# Designing a nanobody against ribonuclease VapC

The target is ribonuclease VapC from Lentisphaerota, possibly a single domain of it: MNRVLIDTNVYSRGLVGDPWSKDILRQSEELLMCPIVAGELFSGFKNGSRNSHNRSIFQKFLASPRVTVISMALETSEFYSVVLEQLRNQGTPIPTNDIWIAACAMEHGAHLATTDNHFRHIKGLLAVFPEES

The starting nanobody, numbered sequentially along its chain: QVQLVESGGGLVRPGGSLRLSCAASGSDGRFIIMGWYRQAPGKQRELVARIFIGGSTKYADSVKGRFTISRDNAKNAVYLQMNSLKPEDTAVYYCNARLLKDGLEDYWGQGTQVTVSS

Predicted structure:
């Protein structure tokens, strides 16, 4: 995959050695970090006993030439409204942060790498999940 | 099948105006983005303007204030009013539409030539 937006769990699981998440982080040509995912990570770092350590690791990750922190724009909000309308019409609500994450991925033509099955409800989203059999 | 049909290109003197039109047919889905790209000889295709189904627009810096994009959602049509044309606007102009149905897919027109020349 050339361009991948990663979910919070993919980042965290990849760091602790989960094989699928680690492969996503190592093998993708371009990794996108959206502000919503970064905010979830920062919040998680504050709840643990290793905030400074975790922020230092994240800072090194963001400094990689393959990693781009993307911005939220009015165009992102257009994708958000399309996704939210779709989910309401289907009767399949998902958490608000997940709608924004999906909007970012769609806006940038990226695959969303995630472990969260909520994203399966979103038509038009290119998503990649761990294999399960 | 989705088809995009452009019209309105042609030859015009510097300072002149043209209006491009594009109609999309062949789908019961929603064209959430419609727009115009252009490609001059030896150059890469570049965004000129795009418009979302909700009305939000984006313009290339080189055309701001001179070009206006609009759309008619009922007709699945997009229009580009090009005023104060310059020789550097000479290119093939391509209609683009992004369709949301079961997936999110891009479609392109065949292009219409715009030539700005004395």

All structures and binding outcomes here are predictions from a model, and none has been measured.

## 1. Positions 54 and 56

Problem: In the binder's CDR2, G54 grazes target E78, while S56 rests against it and hydrogen bonds to it. What follows from G to W at position 54 with S to M at position 56?

Solution: The pair is predicted to diminish binding sharply, and no reliable pose emerges. The larger side chains may crowd E78, though either could be responsible. The starting design remains the current lead.

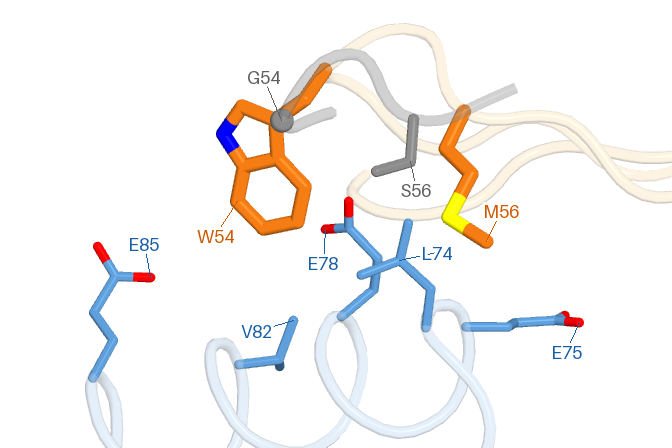
G to W at position 54 and S to M at position 56 near target L74, E78 and V82, with old side chains gray, new ones orange and target residues blue. Each close-up shows one of several predicted models, with close polar atoms joined by dashes; the text counts only contacts that most of the models share.

## 2. Positions 52 and 100

Problem: Binder F52, in CDR2, lies against target E75, E78 and F79. Binder L100, in CDR3, only brushes target V82, Q86, K123 and G124. How does F to S at position 52 fare with L to F at position 100?

Solution: This variant is predicted to diminish binding and is dropped. Its placement is uncertain. Serine probably gives up the ring's broad contact, but the other mutation may also contribute.

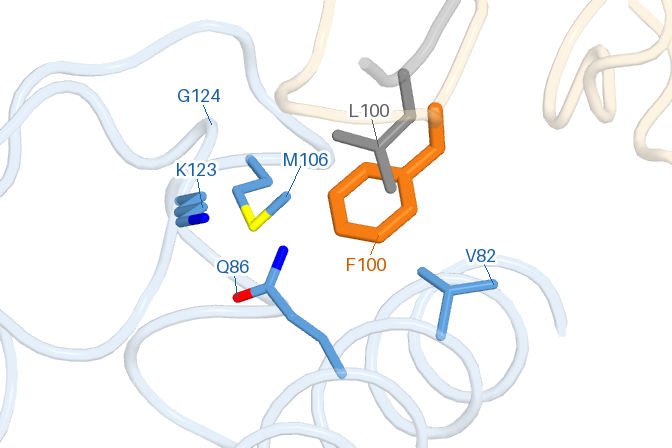
L to F at position 100, near target V82, Q86, M106, K123 and G124.

## 3. Positions 102 and 104

Problem: In the binder's CDR3, D102 skims target K123 and G124, and L104 leans on G124. What do D to R at position 102 and L to I at position 104 do?

Solution: Together they are predicted to diminish binding, so neither is kept. With no dependable pose, we can only suppose that arginine repels K123 or that isoleucine's earlier branch disturbs the loop.

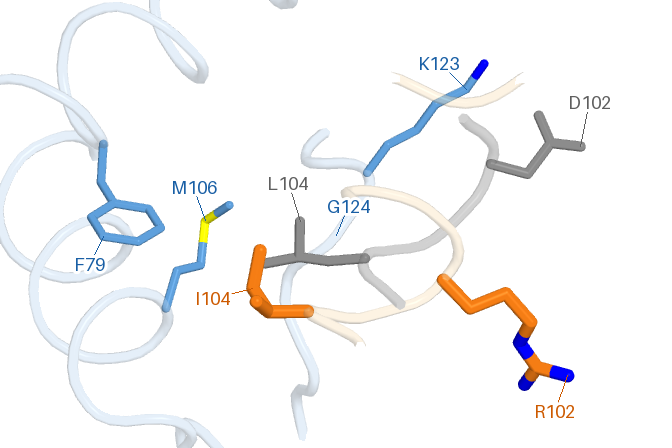
D to R at position 102 and L to I at position 104, near target F79, M106, K123 and G124.

## 4. Positions 32 and 52

Problem: Binder I32, in CDR1, contacts target V82, and binder F52 covers target E75, E78 and F79. What comes of I to L at position 32 plus F to Y at position 52?

Solution: Conservative as they look, the mutations are predicted to diminish binding, and the current lead stays. The model finds no convincing arrangement. A shifted branch or an added hydroxyl could each upset a close fit.

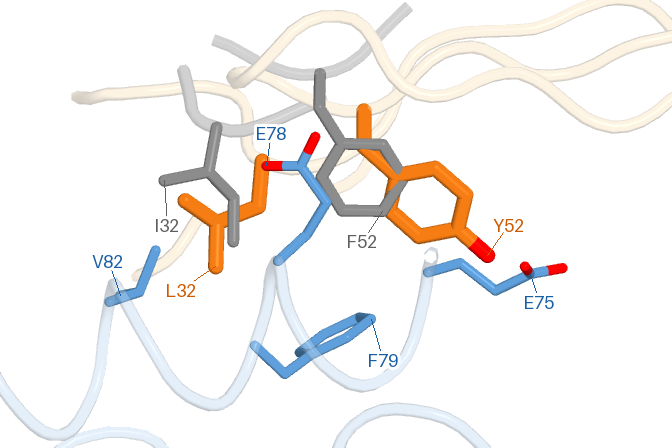
I to L at position 32 and F to Y at position 52, beside target E75, E78, F79 and V82.

## 5. Positions 52 and 102

Problem: Binder F52 sits on target E75, E78 and F79, and binder D102 has slight contact with target K123 and G124. What if F to T at position 52 accompanies D to R at position 102?

Solution: The variant is predicted to diminish binding greatly and is discarded, with its pose unresolved. Threonine may be too small to replace the ring, although the charge reversal clouds that reading.

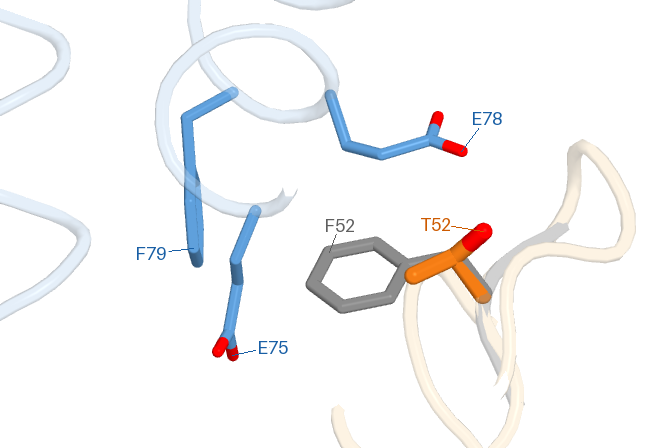
F to T at position 52, laid onto the earlier design's pose beside target E75, E78 and F79.

## 6. Positions 58 and 102

Problem: Binder K58, in CDR2, just reaches target E75, as binder D102 does target K123 and G124. What is the effect of K to Y at position 58 with D to R at position 102?

Solution: The combination is predicted to diminish binding, leaving the starting design ahead. No trustworthy pose results. Both mutations remove a charge that lies near an opposite one on the target, which might explain the loss.

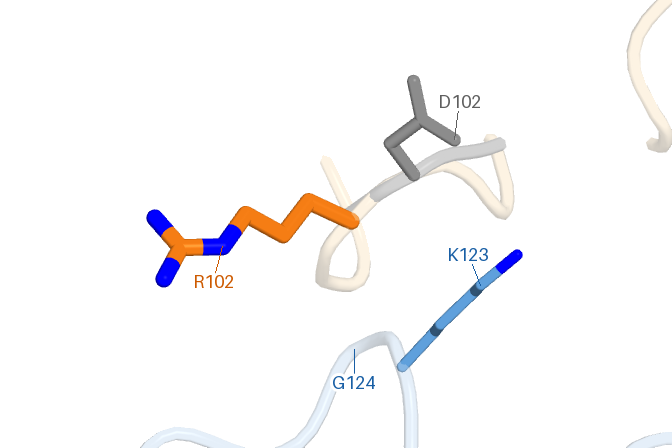
D to R at position 102, laid onto the earlier design's pose near target K123 and G124.

## 7. Position 32

Problem: Binder I32 rests on target V82. How does I to M at position 32 compare?

Solution: It is predicted to leave binding essentially unchanged and is not adopted. M32 reaches target F79 as well as V82. Elsewhere, binder L100 meets target M106, binder G103 forms a backbone hydrogen bond with target G124, and binder L104 trades G124 for F79. The contacts do not explain why these gains bring no clear benefit.

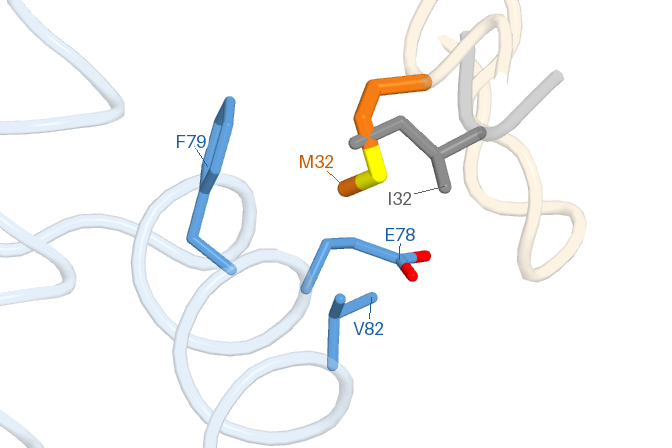
I to M at position 32, beside target E78, F79 and V82.

## 8. Positions 30 and 56

Problem: Binder R30, in CDR1, forms a salt bridge with target E85, and binder S56 touches and hydrogen bonds to target E78. Where do R to Y at position 30 and S to V at position 56 take the design?

Solution: The pair is predicted to boost binding and becomes the current lead. Y30 lies on target V82, while V56 contacts target L74 and E78 and hydrogen bonds to E78 through its backbone. The backbones of binder G54 and G55 now bond to E78 too, and binder I32 gains target F79.

The E85 salt bridge disappears, as do the one between binder R50 and target E75 and the contact of binder L104 with target G124. Nonpolar contact and backbone bonds plausibly outweigh salt bridges, which water weakens, but the credit cannot be divided between the mutations.

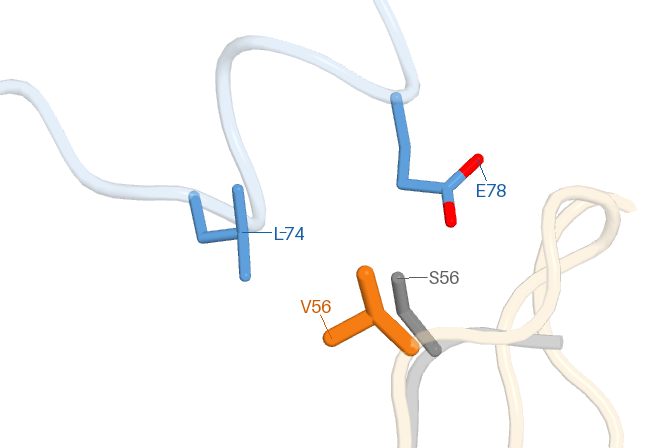
S to V at position 56, beside target L74 and E78.

## 9. Positions 52 and 100

Problem: In the current lead, F52 contacts target E75 and E78, and L100 contacts target F79 and M106. What results from F to R at position 52 and L to V at position 100?

Solution: A steep decline follows: the variant is predicted to diminish binding, lacks a credible pose and is set aside. Arginine may substitute poorly for a flat ring, and valine may fall short of leucine's partners.

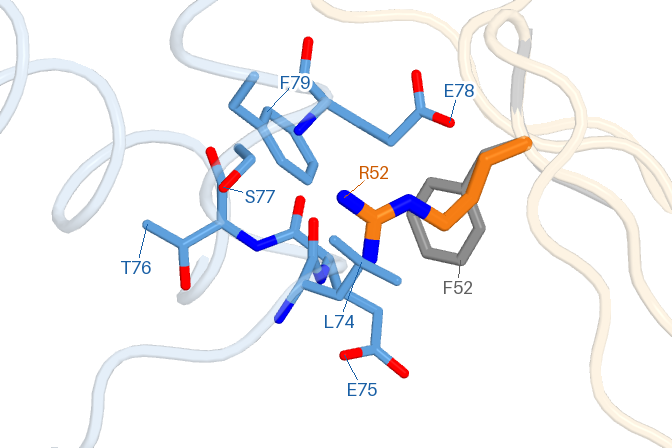
F to R at position 52, laid onto the earlier design's pose near target L74, E75, E78 and F79.

## 10. Positions 54 and 102

Problem: Binder G54 makes a backbone hydrogen bond to target E78, and binder D102 grazes target G124 and L126. How do G to D at position 54 and D to E at position 102 fare?

Solution: They are predicted to diminish binding substantially, and neither is retained. The complex cannot be placed reliably. Aspartate could repel E78 or strain a turn suited to glycine, though the longer acid at 102 may share the blame.

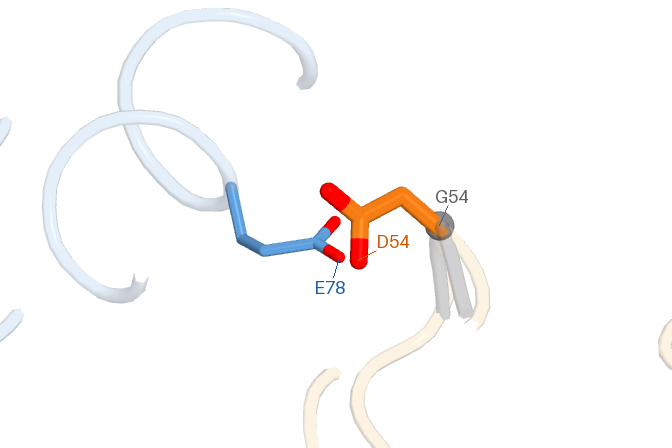
G to D at position 54, laid onto the earlier design's pose next to target E78.

## 11. Positions 102 and 104

Problem: Binder D102 lightly touches target G124 and L126, while binder L104 nestles against target F79. What happens with D to S at position 102 and L to F at position 104?

Solution: The current lead holds, since this variant is predicted to diminish binding by a wide margin. Its pose is unclear. The ring may not fit leucine's space, or the aspartate may help to shape CDR3.

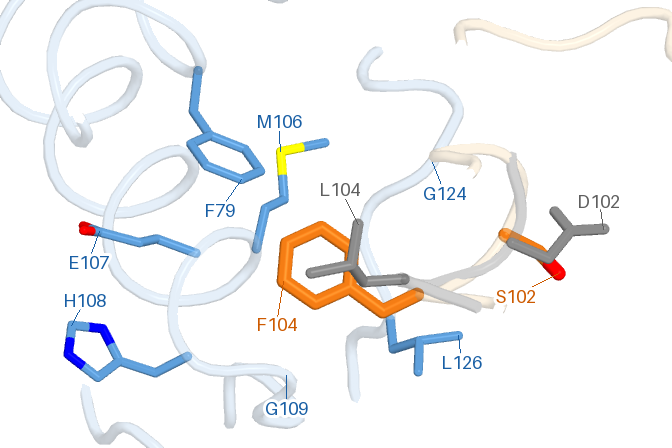
D to S at position 102 and L to F at position 104, laid onto the earlier design's pose near target F79, M106, G124 and L126.

## 12. Position 32

Problem: Binder I32 lies against target F79. What does I to L at position 32 do alone?

Solution: It is predicted to diminish binding severely and is rejected. No firm pose remains to inspect. Leucine and isoleucine are isomers, so shape probably matters here more than greasiness. This mutation may also have contributed to the loss in variant 4.

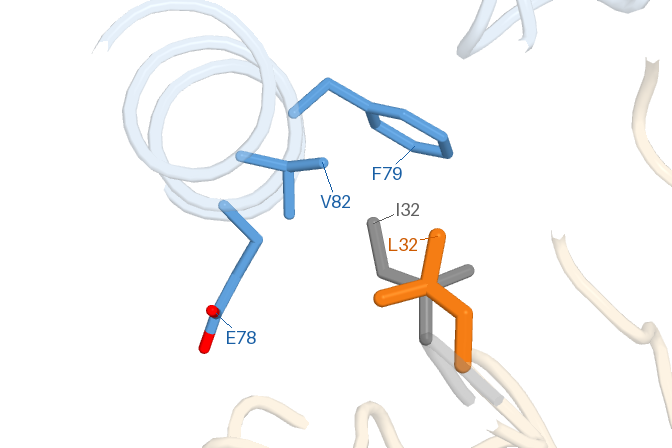
I to L at position 32, beside target E78, F79 and V82.

## 13. Position 52

Problem: Binder F52 rests on the target's acidic E75 and E78. How does F to R at position 52 perform by itself?

Solution: Despite the complementary charge, arginine is predicted to diminish binding heavily, and F52 stays. The model settles on no pose. The glutamates' nonpolar stems probably suit a broad ring better than a flexible, charged chain.

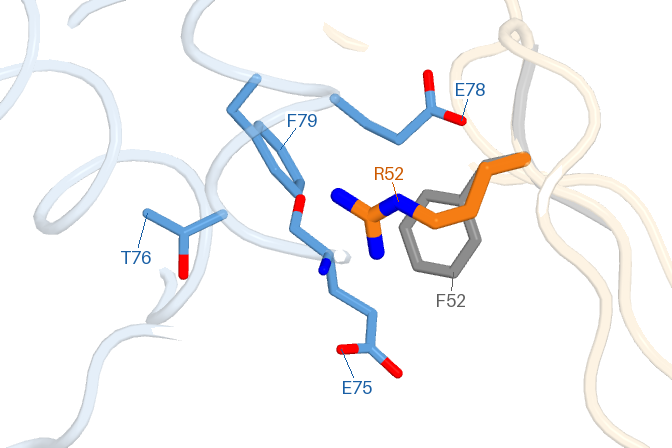
F to R at position 52, laid onto the earlier design's pose beside target E75, T76, E78 and F79.

## 14. Position 32

Problem: Binder I32 touches target F79. What is the result of I to V at position 32?

Solution: This small trim is predicted to diminish binding drastically and is not kept. The binder's placement becomes doubtful. Valine keeps isoleucine's branch but is a carbon shorter, so reach toward F79 seems to matter along with shape.

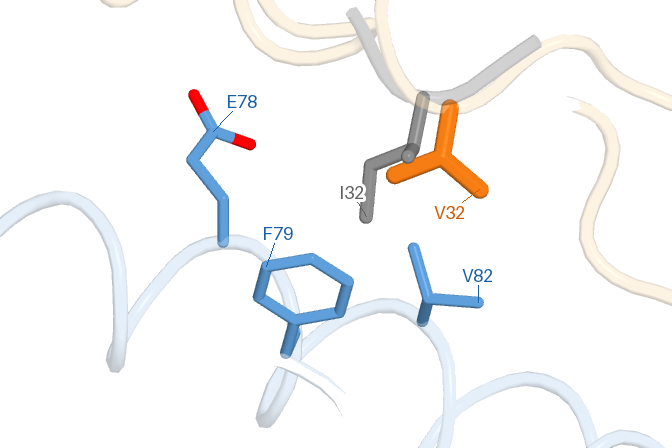
I to V at position 32, beside target E78, F79 and V82.

## 15. Positions 52 and 56

Problem: Binder F52 contacts target E75 and E78. Binder V56 contacts target L74 and E78, with a backbone hydrogen bond to the latter. What comes of F to W at position 52 with V to T at position 56?

Solution: This variant is predicted to boost binding and takes over as the current lead. W52 keeps the same target partners, perhaps covering them more fully. T56 preserves valine's contacts and adds a side-chain hydrogen bond to target E78, as suits a residue of similar shape bearing a hydroxyl. Either mutation, or both, could supply the gain.

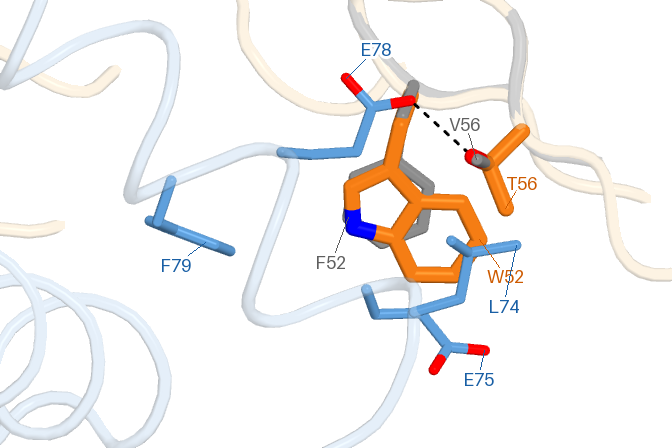
F to W at position 52 and V to T at position 56, beside target L74, E75, E78 and F79.

## 16. Position 100

Problem: Binder L100 sits against target M106. How does L to F at position 100 fare alone?

Solution: Phenylalanine is predicted to diminish binding markedly, so leucine remains. No dependable pose is found. The rigid ring is probably too bulky for the space by M106, which may have mattered in variant 2 as well.

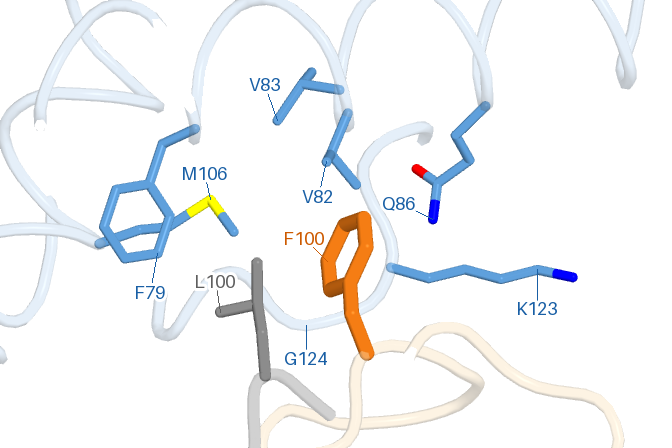
L to F at position 100, near target F79, V82, M106 and G124.

## 17. Position 32

Problem: In the current lead, I32 contacts target F79. What does I to M at position 32 do in this setting?

Solution: Here it is predicted to boost binding, and the variant becomes the current lead. M32 spans target E78, F79 and V82. Its long, unbranched chain can probably follow the helix surface in a way that leucine and valine cannot. The same mutation made little difference in variant 7, so its value appears to depend on the changes adopted since.

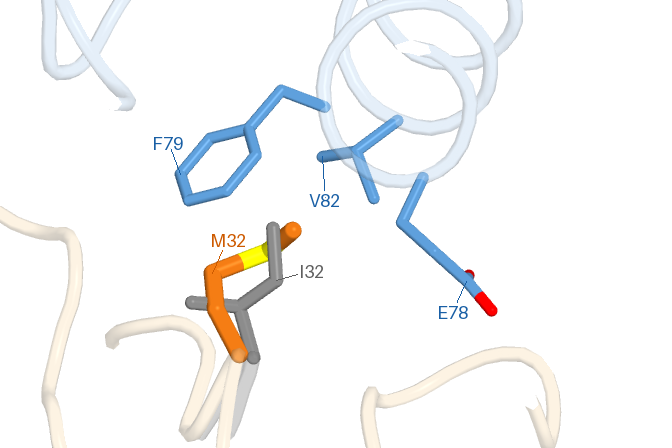
I to M at position 32, beside target E78, F79 and V82.

## 18. Position 30

Problem: Binder Y30 lies on target V82. What follows from Y to S at position 30?

Solution: The mutation is predicted to diminish binding, and tyrosine is retained. S30 makes no lasting contact with the target, which suggests that the ring usefully covers the nonpolar V82.

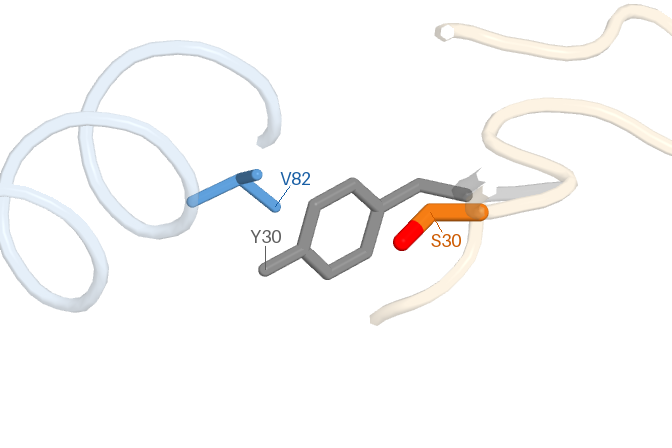
Y to S at position 30, near target V82.

## What this target favors

The best design overall is variant 17: QVQLVESGGGLVRPGGSLRLSCAASGSDGYFMIMGWYRQAPGKQRELVARIWIGGTTKYADSVKGRFTISRDNAKNAVYLQMNSLKPEDTAVYYCNARLLKDGLEDYWGQGTQVTVSS

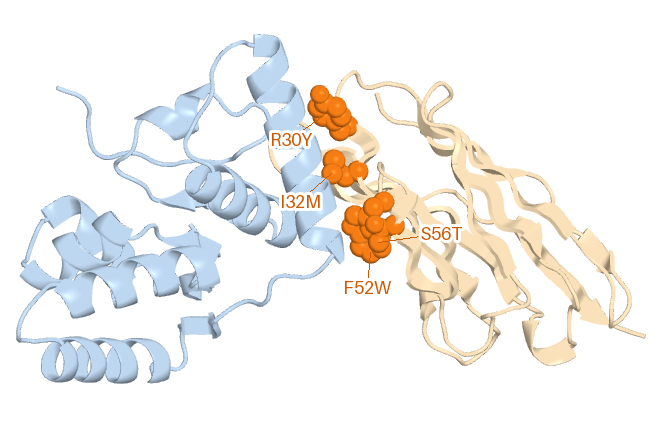
The whole final complex, with the target pale blue, the binder pale orange and side chains that differ from the start as orange spheres.

It carries Y30, M32, W52 and T56 and is predicted to bind far better than the start, though confidence in its modelled interface is only moderate.

The predictions favor covering the target's helical face from L74 to V82. On the binder, that means a large side chain such as tyrosine at 30 over V82, flexible methionine at 32 across E78, F79 and V82, and tryptophan at 52 against E75 and E78. Target E78 is the polar hub, accepting hydrogen bonds from the backbones of binder G54, G55 and T56 and from the threonine's hydroxyl. In CDR3, the predictions favor keeping L100 against target M106 and L104 against target F79, while the backbones of binder K101 and G103 bond to target G124.

Single mutations argue against serine at 30, leucine or valine at 32, arginine at 52 and phenylalanine at 100. Small residues at 52 and replacements at 54, 58, 102 and 104 appeared only in pairs predicted to diminish binding, so those warnings are less certain. Although the target's face is acidic, the predictions favor close nonpolar fit and hydrogen bonds to E78 over positive charge.